Side-chain edits in a minibinder against a winged helix DNA-binding domain protein

A proline presented its nonpolar ring from a helix of the target, a winged helix DNA-binding domain protein, in a site that mixed small hydrophobic side chains with charged arginines. A 75-residue minibinder was modelled against this surface, and a script chose edits to try on the running best. Every structure and binding outcome described here came from computational prediction, and none was measured.

Target sequence: MPQKSRQSRPSGSEAASDASPETTHLTPVTAQLCFTLYSSSLTMTKAFKPLLNEIGLTYPQYLVLLALGDAGRALTVSALGEQLFLDSGTLTPLLKRMESAGLLNRCRSTVDERHVELSLTEAGQDTCRRARAVPVALGPATGCSARELSELVSALQGVRSALTRHLDAVAGD

Starting binder sequence: SRKLIKFSIELAIEEAEKQGNKEMERELEELLEELDRAETKEEIKEVVRKFIRVHMKYQGKPPDGQELLEKFIRQ

In silico complex, binder last:
């Protein structure tokens, strides 16, 4: 048979416009999802890098700035780590570098002096404002409408929540 | 460019929907239609100016990435 389609289940014909050889051999669909998330994350980071370099940020620094900017108040290191899915071993050296660059302050919490709180400096707030332009500038390059991206984000958040609950349950065993 | 302007307005529509701001939604959707009809650079610039004003009116601040939009207006 001369015709092939990735939807062509038993006959072996392939049709799919986007049926990359890298994903069609990954079965079941869960394996395809795993690889697609991995490769999409790498590609997205590469796409962000030149834009972030123009404002002097690495990608992790960018995430910290957005989280602090969105909070509108001081956050503890623990709260920031929870928001960013990062542990303190990753966060502490990152935060020290950002403090040295004048983007944030680290201060004892007024609620619990045992904890360090983080807040943006005036320079950090200005950098955060510029950083918010980065995903806007990159948006058209995704080939998606804002609606399509929002739906994708929601679907991925749902998967991440379910996997987190699964991991919590397994760890309790 | 037109793609960036369209995307920026679409982002603001998503914001307005999340907030339940139907008036903002209607005004922004009209701007998308105006953008689709725009044939000249000056018509597109006018859509951008209107978009910034609409965002200021309902959100009290310019849209994220206003610098990109203002750079386009100045060309």
């Amino acid at each position: 048979m001369p015709q092939k389609s990735r939807q062509s289940r038993p006959s072996g014909s392939e049709a799919a416009s986007d049926a990359s050889p890298e994903t069609t051999h990954l079965t079941p669909v869960t394996a395809q999802l795993c690889f697609t998330l991995y490769s999409s994350s790498l590609t997205m980071t590469k796409a962000f890098k030149p834009l972030l370099n123009e404002i002097g940020l690495t990608y992790p620094q960018y995430l910290v700035l957005l989280a602090l900017g969105d909070a509108g108040r001081a956050l503890t290191v623990s709260a920031l780590g929870e928001q960013l899915f990062l542990d303190s071993g990753t966060l502490t050296p990152l935060l020290k570098r950002m403090e040295s660059a004048g983007l944030l302050n680290r201060c004892r919490s007024t609620v619990d002096e045992r904890h360090v709180e983080l807040s943006l400096t005036e320079a950090g707030q200005d950098t955060c404002r510029r950083a918010r332009a980065v995903p806007v500038a990159l948006g058209p390059a995704t080939g998606c409408s804002a609606r399509e991206l929002s739906e994708l984000v929601s679907a991925l958040q749902g998967v991440r929540s379910a996997l987190t609950r699964h991991l919590d349950a397994v760890a309790g065993d | 460019s037109r793609k960036l302007i369209k995307f920026s307005i679409e982002l603001a529509i998503e914001e307005a929907e999340k907030q339940g701001n139907k008036e903002m939604e209607r005004e922004l959707e009209e701007l998308l239609e105006e953008l689709d009809r725009a044939e000249t650079k000056e018509e597109i610039k006018e859509v951008v100016r209107k978009f910034i004003r609409v965002h200021m009116k309902y959100q009290g601040k310019p849209p994220d990435g206003q610098e990109l939009l203002e750079k386009f207006i100045r060309q």

In the starting design, binder helix 1 laid K3 against target P140, L4 against V136 and P140, F7 against G139, P140, A146 and L149, and L11 against V136 and A146. Binder E10 rested on target S145 and hydrogen-bonded to the backbone of A146. Binder E14 lay against target A146 and R147, and both E14 and E17 formed salt bridges with that arginine. Further along the binder, loop residue D64 touched target R132, while helix 4 paired E67 with target R129 and set L68 against A133 and A137.

Trial 1, L4→Q, was predicted to weaken binding. The leucine had covered target V136 and P140. Glutamine kept the proline contact but exchanged packing on V136 for a hydrogen bond to its backbone. The new bond probably did not repay the loss of nonpolar contact and the cost of taking an amide out of water.

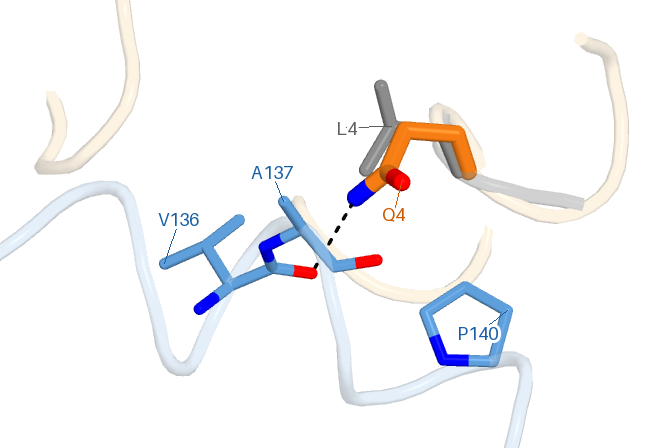
Binder edit L4→Q, with the old side chain gray, the new one orange, and target V136, A137 and P140 blue. Throughout, dashed lines are the polar contacts of just the one model drawn; the text counts only contacts that most of the models share.

Trial 2 combined D64→Q + L68→Y and was predicted to destabilize the complex. Binder Q64 left target R132 and only grazed V136, while Y68 occupied the same A133 and A137 surface as the leucine. Either the lost arginine contact or the bulkier ring could have been responsible.

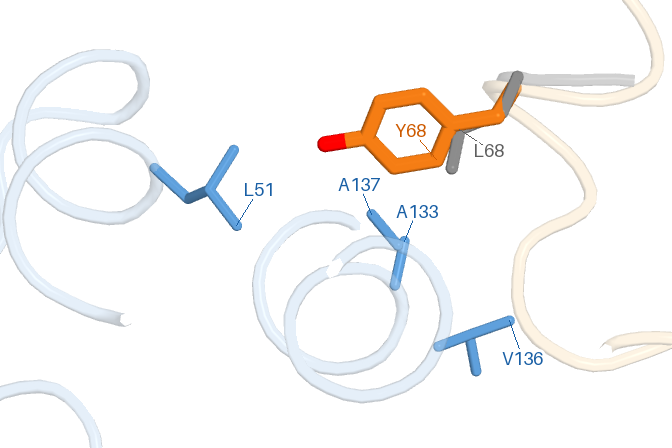
Binder edit L68→Y beside target L51, A133, V136 and A137.

In trial 3, L4→Y + E14→Q was predicted to be severely damaging. No reliable placement of the binder emerged, so there were no new contacts to inspect. Tyrosine may have crowded target V136 and P140, and neutral glutamine could not keep the salt bridge with target R147, but the effects could not be separated.

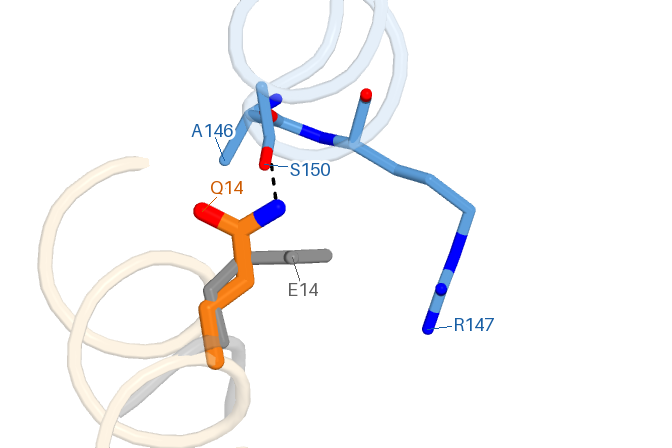
Binder edit E14→Q with target A146, R147 and S150.

Trial 4, E10→M + E67→Y, was predicted to weaken binding. Methionine could not replace the glutamate's hydrogen bond and merely brushed target A146, while tyrosine gave up the salt bridge to target R129 and leaned on R130. Elsewhere, binder E14 and K18 reached target S150, and binder F7 lost A146. The gains apparently fell short of what was surrendered.

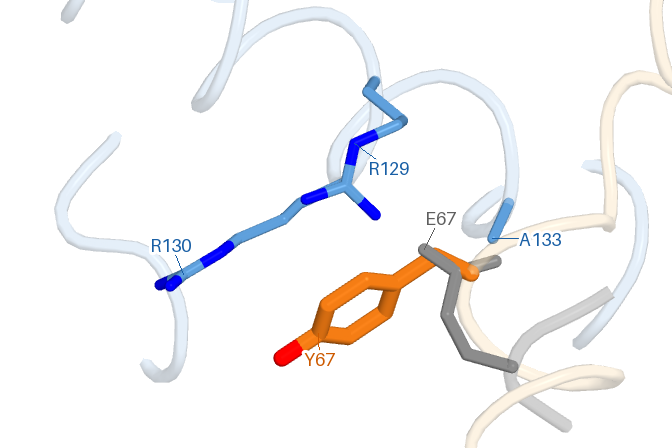
Binder edit E67→Y near target R129, R130 and A133.

Trial 5 made the single edit F7→H, which was predicted to destabilize the complex greatly. Phenylalanine had spanned target G139, P140, A146 and L149, and with histidine the binder's position became uncertain. Histidine is also aromatic, but smaller and more polar, which suggested that a flat ring alone was insufficient for this nonpolar patch.

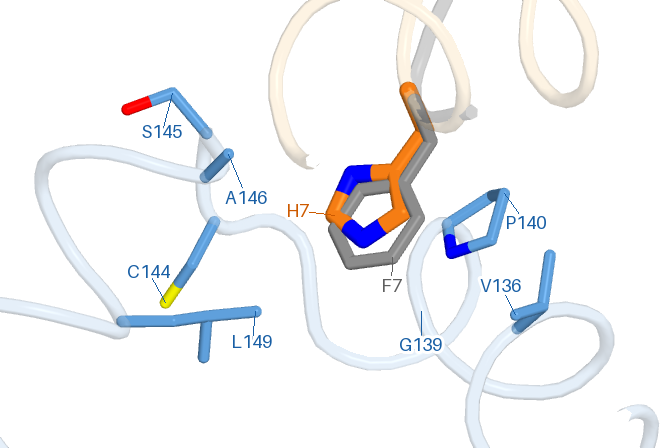
Binder edit F7→H among target G139, P140, A146 and L149.

With F7→N in trial 6, binding was predicted to weaken sharply. Again the model offered no trustworthy arrangement. A short amide has little carbon surface to lay over target P140 and L149, so both replacements pointed to a need for hydrophobic bulk at binder position 7.

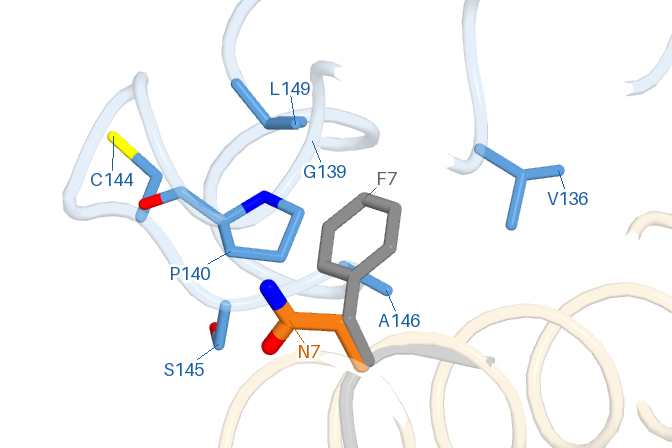
Binder edit F7→N, laid onto the earlier design's pose, with target G139, P140, A146 and L149.

Trial 7, S8→E + E67→S, was predicted to be damaging. Binder E8 made fuller contact with target V136 than serine had, but S67 lost the salt bridge to R129 and scarcely reached A133. Binder K3 also came off target P140, and E10 off S145. Removing a charge pair and placing a charge beside valine were both plausible costs.

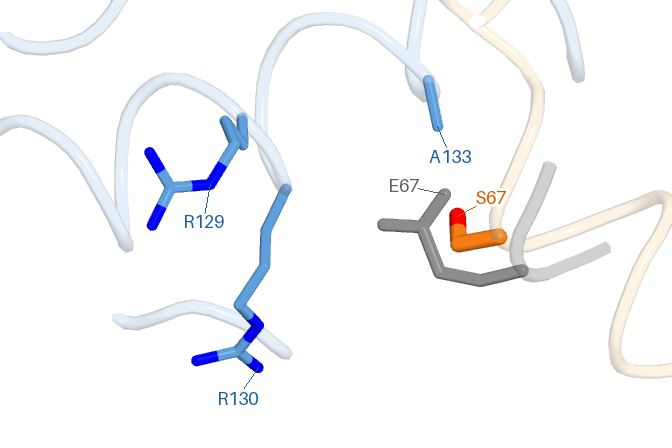
Binder edit E67→S beside target R129, R130 and A133.

In trial 8, S8→V + V54→L was predicted to destabilize the complex. Binder position 8 only skimmed target V136 before and after, and position 54, in helix 3, had no lasting target contact in either form. Nevertheless the binder shifted, separating its E10 from target S145 and its L11 from V136. The larger side chains may have altered how the binder's own helices fitted together.

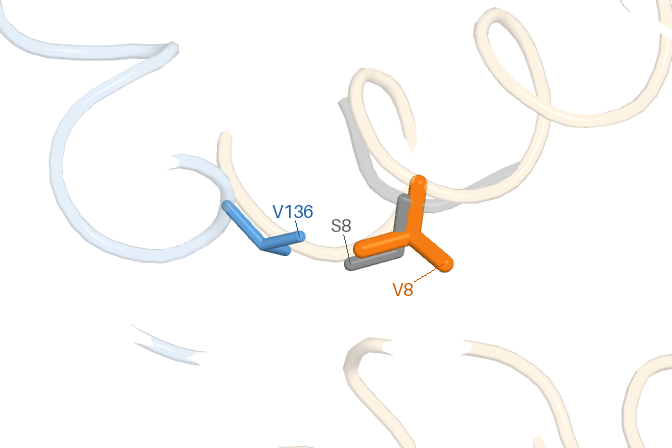
Binder edit S8→V next to target V136.

Trial 9, L11→A, was predicted to weaken binding. Leucine had bridged target V136 and A146, whereas alanine hardly reached A146, and binder E10 lost its packing on target S145. Because those target side chains are short, the binder probably had to supply the length to fill the space between them.

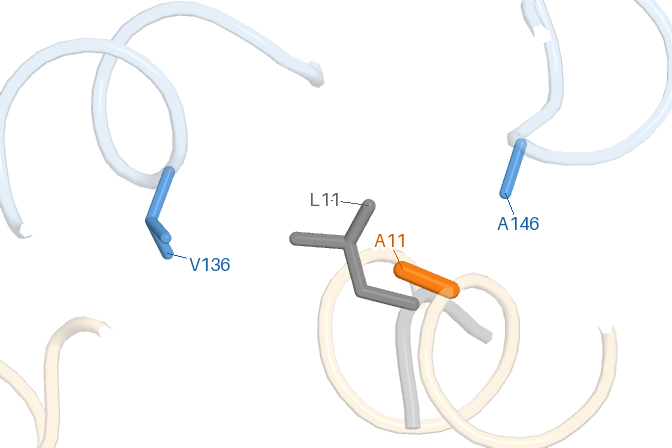
Binder edit L11→A with target V136 and A146.

Trial 10 introduced L68→P and was predicted to be highly damaging. The leucine had rested on target A133 and A137, but the proline variant could not be placed with confidence. Proline lacks the backbone hydrogen used in helical bonding, so it may have distorted binder helix 4 besides removing a hydrophobic contact.

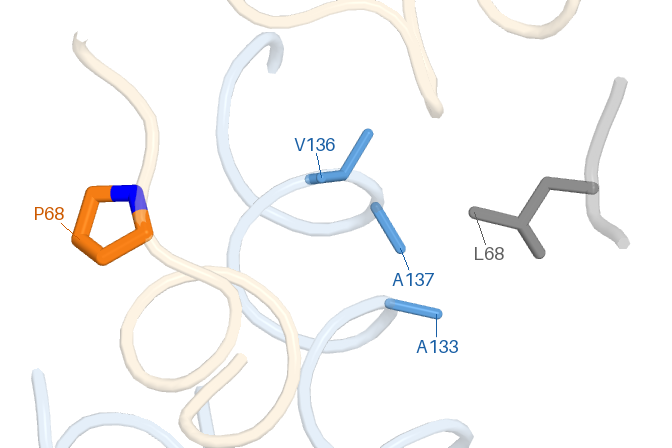
Binder edit L68→P, laid onto the earlier design's pose, near target A133, V136 and A137.

Trial 11 exchanged two residues through L4→F + F7→L, and this was predicted to destabilize the complex severely. No dependable binding geometry remained. Composition was unchanged, which suggested that the surface around target P140 was sensitive to where each hydrophobic shape sat, although neither edit could be blamed alone.

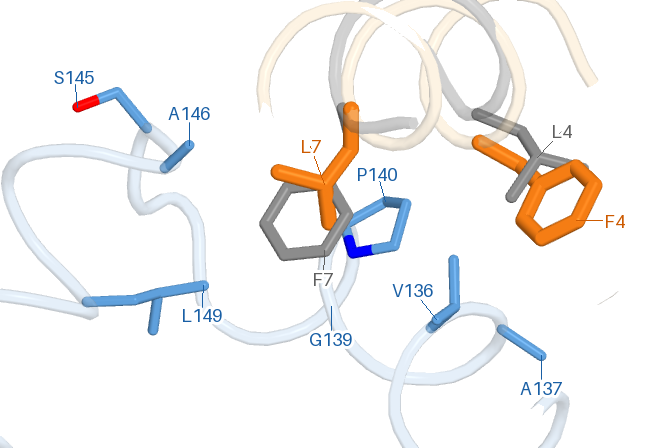
Binder edits L4→F + F7→L around target V136, G139, P140, A146 and L149.

In trial 12, E10→L was predicted to weaken binding greatly. The binder's placement became unreliable, perhaps because a leucine side chain cannot accept a hydrogen bond from the backbone of target A146. Methionine had also lost that bond in trial 4 with a milder result, however, so leucine's branched shape or that trial's accompanying edit may have mattered too.

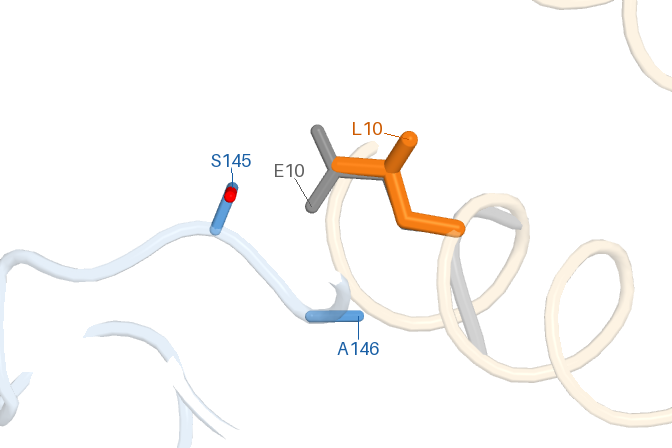
Binder edit E10→L, laid onto the earlier design's pose, beside target S145 and A146.

Trial 13, D64→W + E67→Q, was predicted to be damaging. Tryptophan kept the contact with target R132 and spread onto target L66 and P135, while glutamine traded the R129 salt bridge for contact with R130. Binder E10 and L11 lost target S145 and V136, respectively. A broader loop contact seemingly could not offset these losses and the removal of negative charge near the arginines.

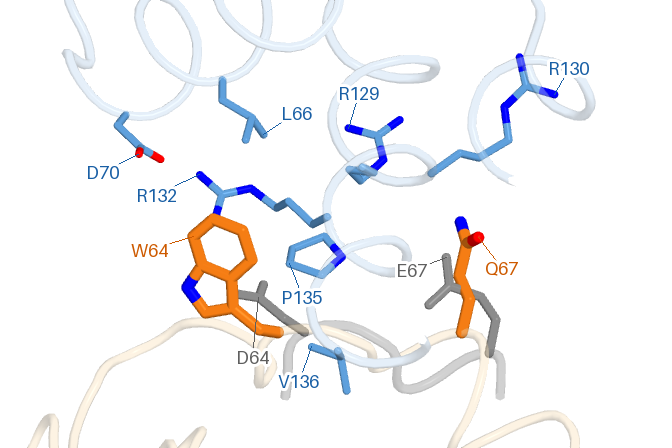
Binder edits D64→W + E67→Q with target L66, R129, R130, R132 and P135.

Trial 14 paired K3→F + L68→M and was predicted to destabilize the complex. Phenylalanine touched target P140 more faintly than lysine had, while methionine retained A133 and A137 and added V136. Binder E10 slipped off target S145. Lysine's flexible carbon chain may have suited the proline better, though the paired edits left the cause open.

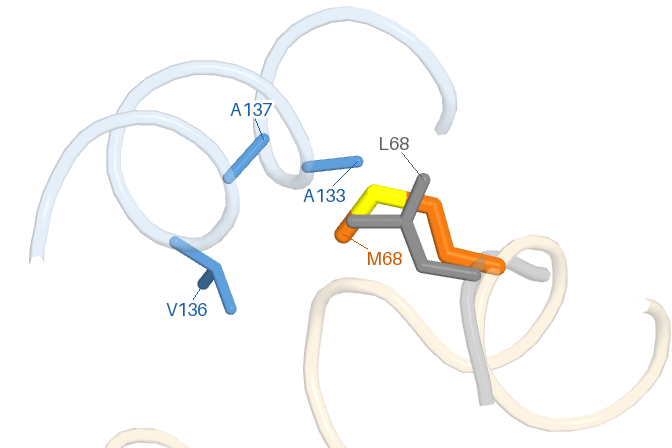
Binder edit L68→M against target A133, V136 and A137.

Trial 15, E14→L, was predicted to strengthen binding, and the variant replaced the starting design as the running best. Leucine kept the packing against target A146 and R147 without the salt bridge, and binder E10 lost its contact with target S145. Arginine has a nonpolar stem beneath its charged tip, and leucine plausibly covered that stem and the neighboring alanine without the cost of stripping water from a carboxylate. The salt bridge was therefore dispensable here, which cast suspicion on L4→Y in trial 3, although glutamine at position 14 had not been tried alone.

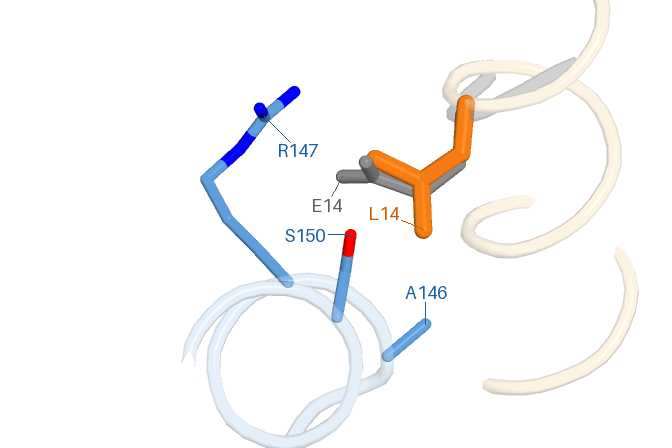
Binder edit E14→L beside target A146, R147 and S150.

Trial 16 added K3→I + L68→S to the design carrying L14 and was predicted to be severely damaging. Isoleucine still lay against target P140, but serine made no persistent contact where leucine had covered A137. Losing this hydrophobic foothold on binder helix 4 seemed the likelier cause, without excluding a contribution from the isoleucine.

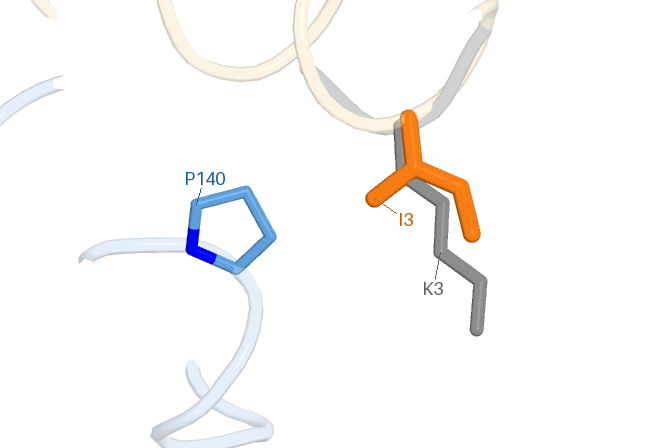
Binder edit K3→I next to target P140.

Trial 17 added I5→V + P63→F to the same running best and was predicted to stabilize the complex, so both edits were kept. Neither binder position, in helix 1 and a loop respectively, touched the target steadily before or after. Binder L4 regained the contact with target P140 seen in the starting design. An indirect adjustment of the binder's fold was possible, but the contacts did not establish a cause or distinguish the edits.

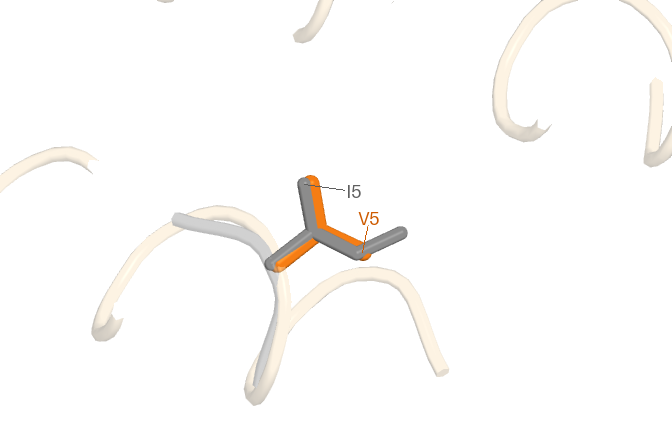
Binder edit I5→V, with no target residue near enough to be drawn.

The overall best design carried I5→V + E14→L + P63→F. Together these edits were predicted to strengthen binding greatly over the start, and the interface was modelled with confidence.

Final binder sequence: SRKLVKFSIELAILEAEKQGNKEMERELEELLEELDRAETKEEIKEVVRKFIRVHMKYQGKPFDGQELLEKFIRQ

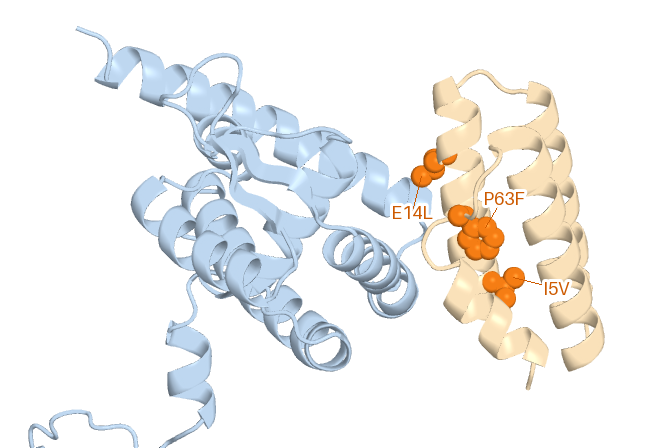
The whole final complex, with the target pale blue, the binder pale orange, and side chains that differ from the start as orange spheres.

Against this target, the predictions favored a closely fitted hydrophobic face on binder helix 1. Its center was F7, lying over target G139, P140, S145, A146 and L149, flanked by L4 on V136 and P140 and by L11 on V136 and A146. Leucine was preferred to glutamate at binder position 14, against target A146 and R147, and binder L68 supplied a further nonpolar contact on target A133 and A137. Binder V5 and F63 were favored as a pair, despite making no steady contact with the target.

Around that face, the favored design kept binder E10 hydrogen-bonded to the target A146 backbone, K3 against target P140, and the acidic E17, D64 and E67 beside target R147, R132 and R129, respectively. Support for K3, D64 and E67 came only from combined edits, and E17 was never varied. The predictions argued against polar residues at binder positions 4 and 7, exchanging those two residues, shortening L11, putting a hydrophobic side chain at position 10, or placing proline at position 68. They also gave no general reward for added bulk, since variants with broader contacts at positions 64 and 68 were still predicted to bind more weakly.